# Designing a nanobody against UPF0311 protein GCM10007304_32570

The target is UPF0311 protein GCM10007304_32570 from Nocardiaceae, possibly a single domain of it.

Target sequence: MGVAPLSTTHVTHLSVDVGDPIDLADTPDGARRLVPIVGGRATGAVLSGLVVPGAVDTQIRRTETHTDIDAAYAILTTDGERVYVRNRGIRVASAEDTASLAEGRTVDAARVYFRGFVRLETSVPRLAWMNDRLFVARGERYPTTVEIDVFTVD

Starting nanobody, numbered sequentially along the chain: QVQLVESGGGLVQAGGSLRLSCAASGRTFSIYIMGWFRQAPGKEREFVAAINWGGGSTYYADSVKGRFTISRDNAKNTVYLQMNSLKPEDTAVYYCAALTLESLRSPGDPYGYWGQGTQVTVSS

Co-folded model of the target and the binder:
């Protein structure tokens, strides 16, 4: 008897605008940098609107090839509703590609493993089903944006 | 406090263009998002377009995509709505709105500041 695969369903695409990173150098948990979140948009049948600025992605480079991602921010829907997003993940690539991404250069996304666990939470009744679901994300980092597809785990 | 004043409305024939302006004054440093809404007679106010003040990301209602463009001039504290290929269905009072750090204190109305509106009339 085989194990049934998990299924996923696409929920939204996030185009997150990012500012210049603030490097904090080596800290006890690793080389730390803060990447400001300065805006963005969500595009999808379920969740669409704008990213509220003012948050930060708190990154830790654990090794020359491995970066931890941890971002928390809000989306304002087109109807003025607020949705909490928390994306905790990893970005793994060669040492050269990891250094290039840190310098704000473009790297072919096919060479980069960028995945996260996402929480979506809200007090809005029509979206409250999100509170009781887990989500996963596939990300791509560009010089001024992070492009993220968000999927619910069914 | 933020004050918003719209201008640029008027009468235009179908297929024509108008450019709306919204000048912000007061504590404009606290503005996060500027938006345009519209309300036709007998209808609910509806979202048209919005822009992140800092990053410049934009979002549009489906009914105006490809025809309307929102932009900003931060030096003048002004947001614009360029409206092309206008249709009679675009006839409405257009309102500018601002989401600020202050307005985020309440989950009820994220756009805590609104202009008085400018009339746009599109004739057949």
């Amino acid at each position: 008897m085989g194990v049934a695969p998990l299924s996923t369903t696409h929920v939204t695409h996030l185009s997150v605008d990012v500012g210049d990173p603030i490097d904090l150098a080596d800290t006890p948990d690793g080389a730390r940098r803060l990447v400001p979140i300065v805006g963005g948009r969500a595009t999808g049948a379920v969740l669409s609107g704008l990213v509220v600025p003012g948050a930060v992605d708190t990154q830790i480079r654990r090794t020359e090839t491995h970066t931890d991602i941890d971002a928390a921010y809000a989306i304002l829907t087109t109807d003025g509703e607020r949705v909490y997003v928390r994306n905790r993940g990893i970005r793994v690539a060669s040492a050269e590609d990891t250094a290039s991404l840190a310098e704000g250069r473009t790297v072919d996304a096919a060479r980069v493993y960028f995945r996260g666990f996402v929480r979506l939470e809200t007090s809005v009744p029509r979206l409250a089903w999100m509170n009781d679901r887990l989500f996963v994300a596939r990300g791509e980092r560009y010089p001024t944006t992070v492009e993220i597809d968000v999927f619910t785990v069914d | 406090q933020v004050q918003l004043v719209e201008s640029g409305g008027g009468l235009v024939q179908a297929g024509g263009s108008l450019r709306l302006s919204c000048a912000a004054s007061g504590r404009t440093f606290s503005i996060y998002i500027m938006g345009w809404f519209r309300q036709a007679p007998g209808k609910e106010r509806e979202f048209v377009a919005a822009i992140n003040w800092g990053g410049g990301s934009t979002y549009y209602a489906d009914s105006v995509k490809g025809r309307f463009t929102i932009s900003r001039d931060n030096a003048k504290n002004t947001v614009y709505l360029q409206m092309n290929s206008l249709k009679p269905e675009d006839t409405a009072v257009y309102y500018c709105a601002a989401l600020t750090l202050e307005s985020l204190r309440s989950p009820g109305d994220p756009y805590g500041y609104w202009g008085q509106g400018t009339q746009v009339t599109v004739s057949s």

All structures and binding outcomes here come from computational prediction, not from measurement.

## CDR2 and CDR3 at the target's strands

Trial 1 makes the replacement S57→K in the binder's CDR2, where serine hydrogen-bonds to target D17 and lies against target G40. The replacement is predicted to impair binding, and the starting design remains the reference, the best design so far. The variant cannot be placed reliably on the target. Lysine could in principle pair with D17, but may be too long for this spot.

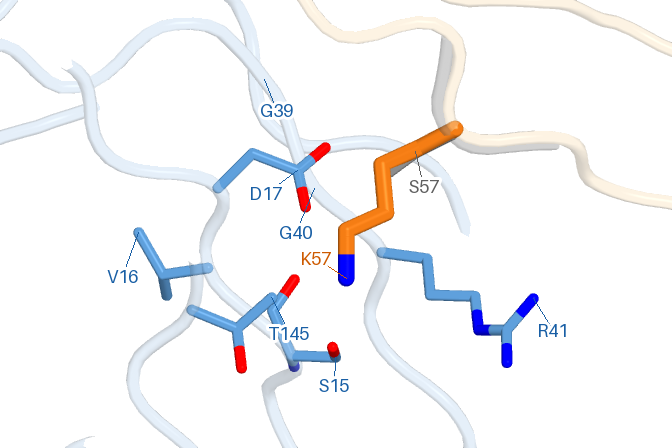
S57→K, overlaid on the earlier pose near target D17, G40 and R41, with the old side chain gray, the new one orange and target residues blue. Throughout, dashed lines are the polar contacts of just the one model drawn; some don't hold up in repeat predictions, and the text doesn't count them.

Trial 2 combines S57→E with P110→T in CDR3, where proline rests on target L76 and G80. The pair underperforms in silico and is dropped. No dependable binding geometry emerges. Glutamate may repel target D17, and threonine may fit the nonpolar contact less well, but their effects cannot be separated.

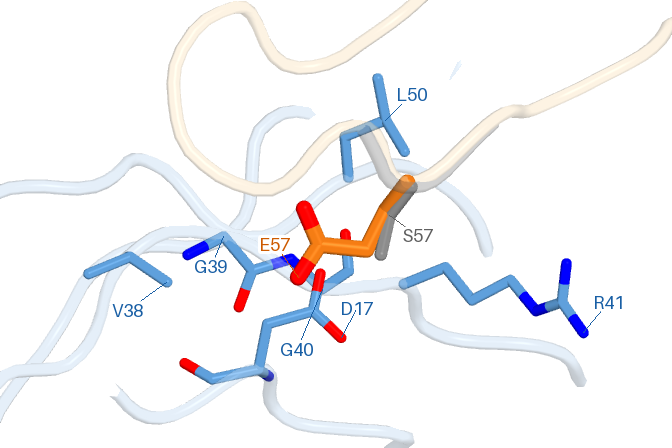
S57→E, overlaid on the earlier pose near target D17, G40 and R41.

Trial 3 pairs Y59→W with L104→I. The CDR2 tyrosine hydrogen-bonds to target S48 and also touches L50 and T78, while the CDR3 leucine bonds through its backbone to target R82. Together the replacements are expected to reduce affinity, so neither is kept. The variant's position is uncertain. Either tryptophan's bulk or isoleucine's branching next to the backbone could be responsible.

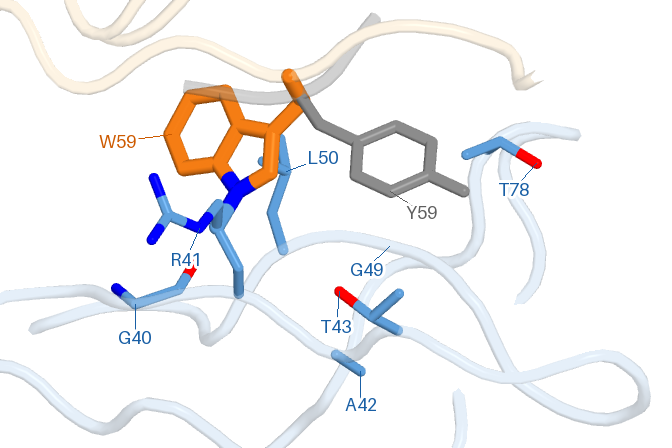
Y59→W beside target G49, L50 and T78.

## The CDR2 turn and CDR1

Trial 4 introduces G55→R, at a glycine that only grazes target D17 and V38. This is expected to enhance affinity, and the variant becomes the reference. Arginine lies along both residues and hydrogen-bonds to the backbone of target V18. Its long chain probably fills unused space while its polar tip anchors it.

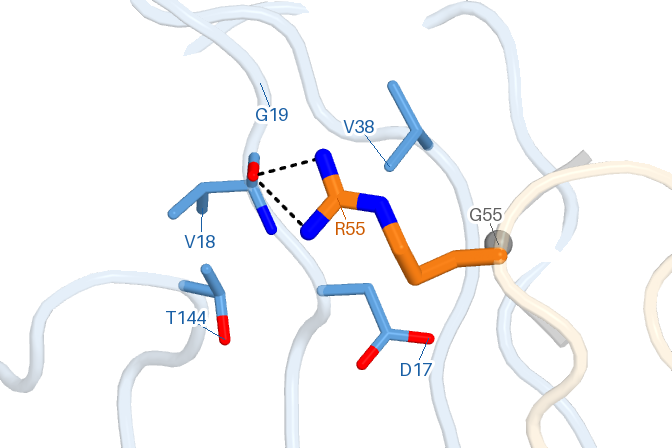
G55→R beside target D17, V18 and V38.

Trial 5 makes Y32→D and N52→Y. In CDR1, Y32 leans on target V52 and P53. In CDR2, N52 sits against target G39 and hydrogen-bonds to the backbone of G40 and V51. The variant underperforms badly in silico and is discarded. It has no trustworthy placement. Tyrosine is unlikely to reproduce asparagine's close backbone bonds, though the new aspartate may also contribute.

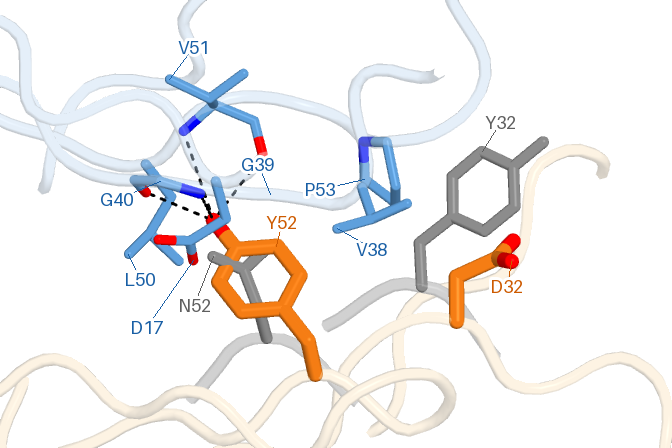
N52→Y and Y32→D near target G39, G40, V51 and P53.

Trial 6 tests N52→D alone, altering the same bonds to target G40 and V51. It is predicted to impair binding severely, and the reference stands. Aspartate keeps the bond to G40 but loses the one to V51, and binder R55 picks up a contact with target T144. Although similar in shape to asparagine, aspartate lacks a side-chain hydrogen-bond donor and brings negative charge close to target D17. Both differences probably count against it.

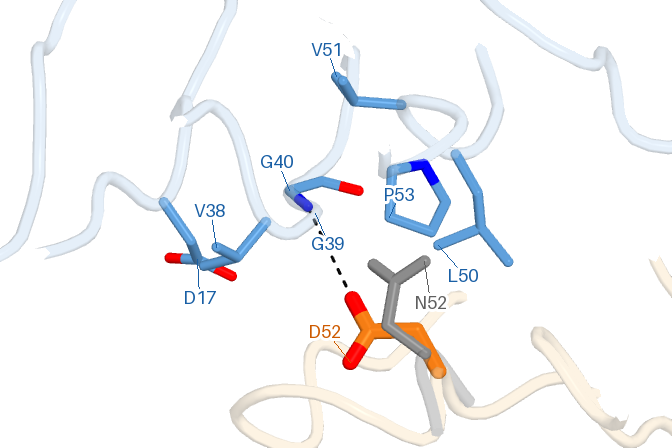
N52→D near target D17, G40 and V51.

## Around target R82 and D17

Trial 7 makes P107→D, at a CDR3 proline in marginal contact with target R82. The replacement is expected to reduce affinity sharply and is rejected. No reliable complex is obtained, despite the prospect of pairing opposite charges. Proline may matter because it shapes the loop that presents backbone groups to R82.

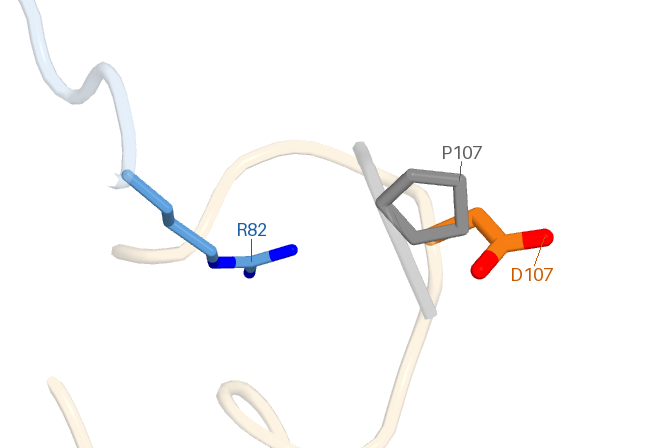
P107→D beside target R82.

Trial 8 tries R55→K, at the arginine that touches target D17 and V38 and bonds to V18. Lysine underperforms in silico by a wide margin, so arginine stays. The contacts with D17 and V38 survive, but the hydrogen bond does not. Positive charge alone appears insufficient without the reach and bonding geometry of arginine's guanidinium group.

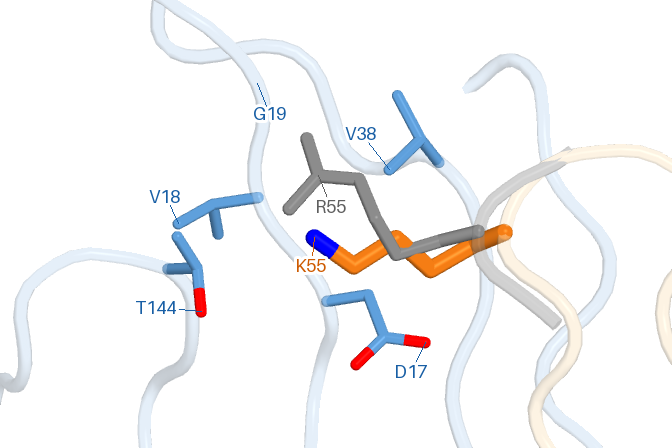
R55→K beside target D17, V18 and V38.

Trial 9 makes D109→Y in CDR3, where aspartate just brushes target R82. This is predicted to impair binding greatly and is not retained. Tyrosine makes only glancing contact with target D79 and G80. Such sparse contacts do not explain the size of the effect, though aspartate may support the loop or complement R82 at a distance.

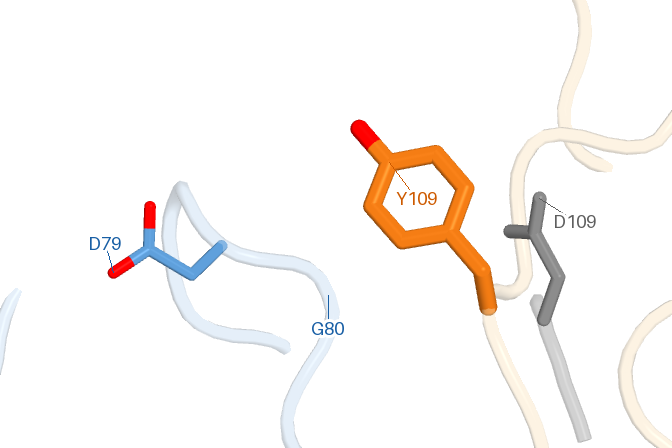
D109→Y near target D79 and G80.

## The strand beside target R41 and L50

Trial 10 introduces T58→D, at a CDR2 threonine with only faint contacts to target R41 and L50. The variant outperforms the reference in silico and replaces it. D58 forms a salt bridge and a backbone hydrogen bond with R41. Elsewhere, binder I33 gains contact with target L76 as L99 loses it, and the bonds from binder Y59 to target S48 and binder G108 to target R82 disappear. The new charge pair seems to outweigh these losses.

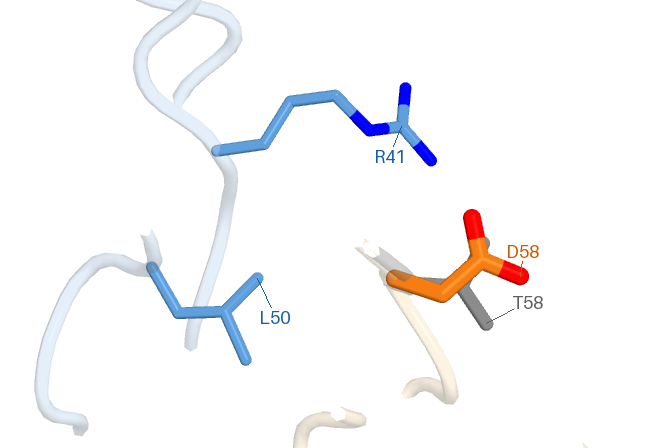
T58→D beside target R41 and L50.

Trial 11 combines Y32→G and Y59→A. The first tyrosine contacts target V52 and P53, and the second covers target S48, L50 and T78. The pair is predicted to improve binding, and both enter the reference. G32 scarcely reaches P53, while A59 nestles against target G49 and L50.

Binder L99 and P110 gain contact with target L76, and binder G108 bonds to target R82 again, while binder I33 leaves L76 and binder S103 loses its backbone bond to R82. Removing bulk may let the nanobody settle more comfortably, but neither replacement can be credited alone.

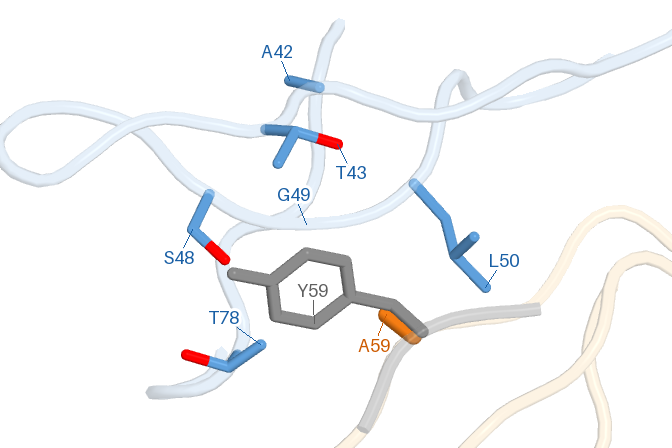
Y59→A beside target S48, G49, L50 and T78.

## CDR3 at the nonpolar patch and CDR2 beside it

Trial 12 makes P110→I, at the proline resting on target L76 and G80. It is expected to reduce affinity, and proline is retained. Isoleucine keeps L76 but misses G80. Binder L99 also loses L76, while binder I33 gains target P53. As threonine also appeared in a poorer variant, proline's compact, rigid ring may be what suits this position.

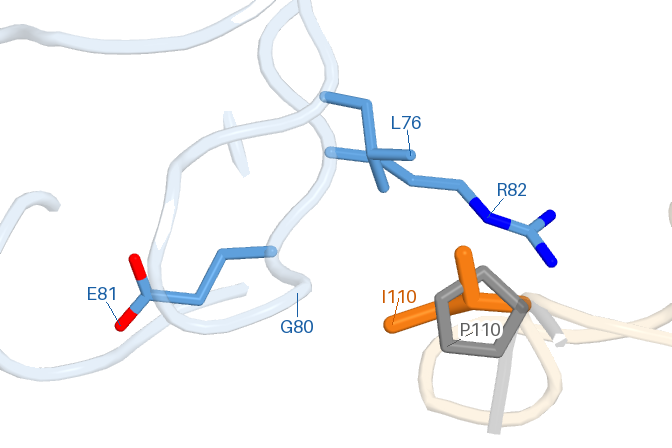
P110→I beside target L76 and G80.

Trial 13 joins S57→F, at the serine bonded to target D17, with L104→Y, at the leucine whose backbone bonds to target R82. The combination is predicted to impair binding markedly and is set aside. F57 spreads over target S15, D17, G40, R41 and T145 but loses the hydrogen bond, and Y104 holds no stable contact.

Among other shifts, binder R55 forms a salt bridge with D17 but leaves target V38, and binder G108 releases R82. The broader contact at position 57 apparently fails to repay the lost bonds, although the blame cannot be divided between the replacements.

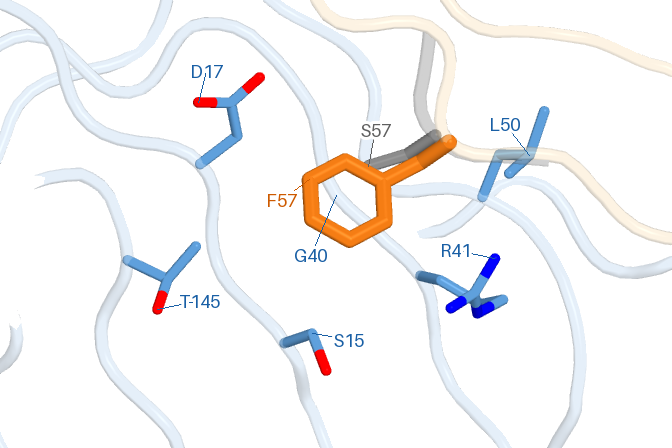
S57→F among target S15, D17, G40, R41 and T145.

Trial 14 makes L104→F alone, again at the backbone link to target R82. Phenylalanine is expected to enhance affinity, and this variant is the new reference. It preserves the hydrogen bond and sets its ring against target V52, A74 and R82. Binder I33 gains V52, while binder L99 loses target L76. The ring probably fills a largely nonpolar patch. Tyrosine's hydroxyl may suit that patch poorly, but it was tested only alongside S57→F.

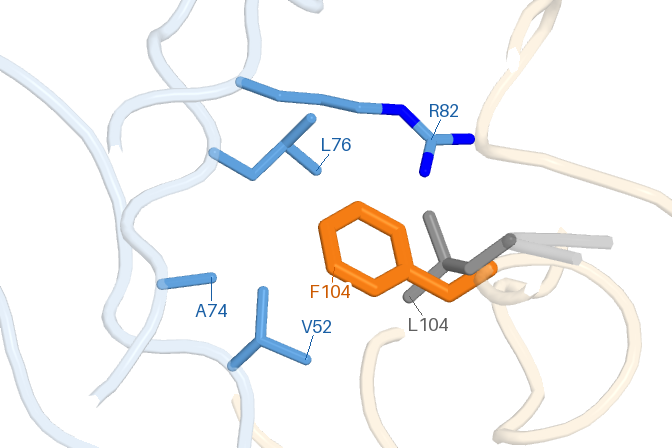
L104→F beside target V52, A74 and R82.

Trial 15 pairs N52→A, at the asparagine bonded to the backbone of target G40 and V51, with L101→F, at a CDR3 leucine that skims target P53. The pair strongly underperforms in silico and is abandoned. A52 loses both bonds and hardly reaches target L50, while F101 lies on target P53 and G54 and binder R55 gains target T144. The missing bonds are the likelier cause, given the other results at position 52, but L101→F is not tested separately.

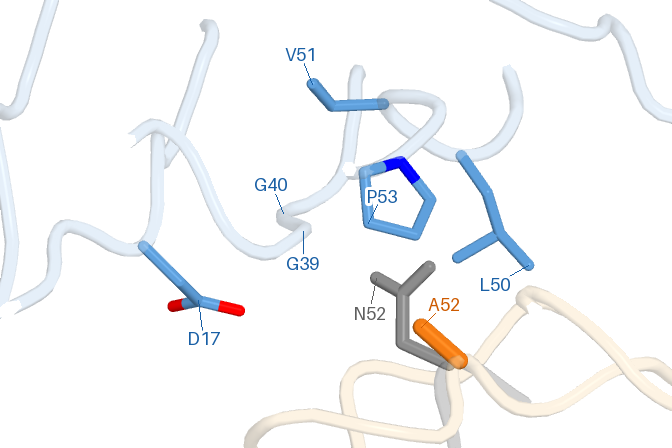
N52→A near target G40, L50 and V51.

Trial 16 makes S106→T in CDR3, where the backbone hydrogen-bonds to target R82. Predicted binding is essentially unchanged, and the reference keeps serine. Threonine makes the same bond, which suggests that this backbone interaction is indifferent to an extra methyl group.

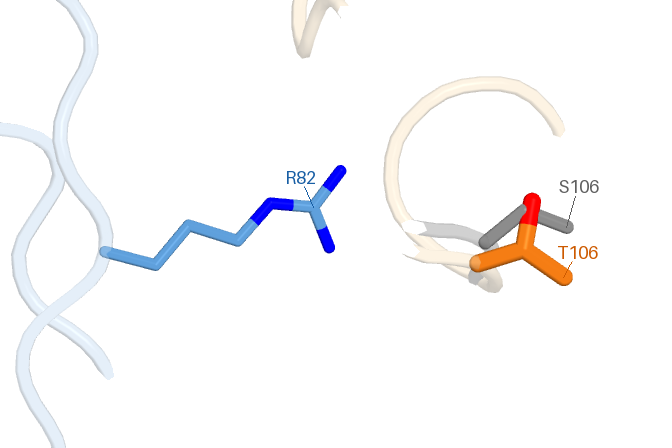
S106→T beside target R82.

Trial 17 tries R55→Q, at the arginine spanning target D17, V18 and V38. Glutamine is expected to reduce affinity and is not adopted. Like lysine, it touches D17 and V38 without bonding to the V18 backbone, supporting the inference that this bond underlies arginine's advantage.

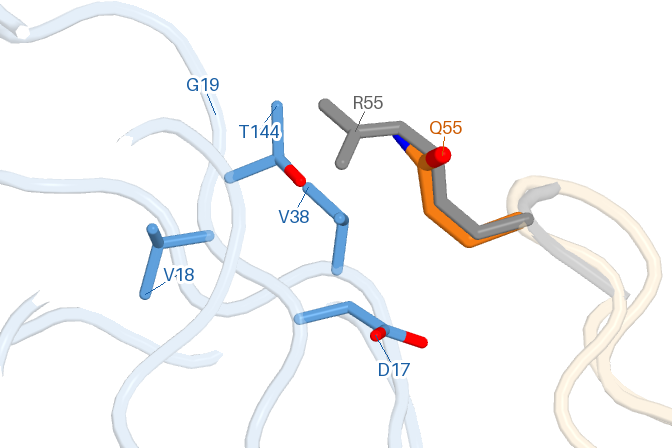
R55→Q beside target D17, V18 and V38.

## The assembled interface

The best design is the one from trial 14, carrying Y32→G, G55→R, T58→D, Y59→A and L104→F. It far outperforms the starting nanobody in silico, and its interface is modelled with confidence.

Its sequence is: QVQLVESGGGLVQAGGSLRLSCAASGRTFSIGIMGWFRQAPGKEREFVAAINWGRGSDAYADSVKGRFTISRDNAKNTVYLQMNSLKPEDTAVYYCAALTLESFRSPGDPYGYWGQGTQVTVSS

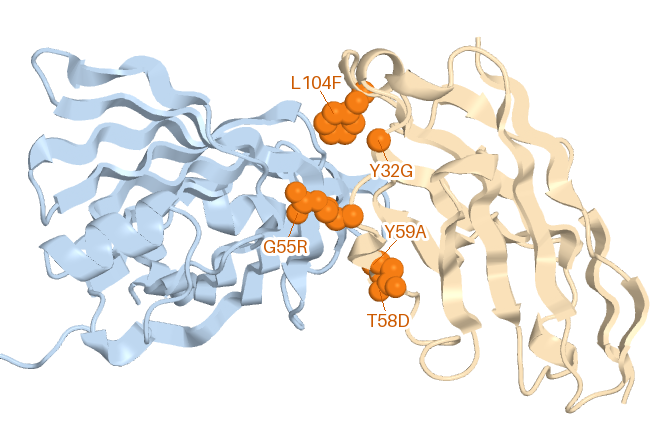
The whole complex, with the target pale blue, the binder pale orange and side chains that differ from the start shown as orange spheres.

In CDR2, the predictions favor precisely matched polar side chains. Binder N52 bonds to the backbone of target G40 and V51, R55 reaches the backbone of target V18, the small S57 bonds to target D17, and the acidic D58 pairs with target R41. Small residues at binder positions 32 and 59 are favored as a pair.

In CDR3, they favor a nonpolar aromatic ring at 104 against target V52 and A74, proline at 110 against target L76 and G80, and a loop that offers the backbone of 104, 106 and 108 to target R82. Serine and threonine serve about equally at 106. Binder I33, F47 and Y111 add contacts with target L50 and V52, T78, and L76 respectively, though none is varied here.

The predictions argue against replacing binder N52, especially with a negative charge near target D17, and against long or bulky side chains at 57 or lysine or glutamine at 55. They also discourage aspartate at 107 and tyrosine at 109, where the original residues appear to matter despite making little direct contact.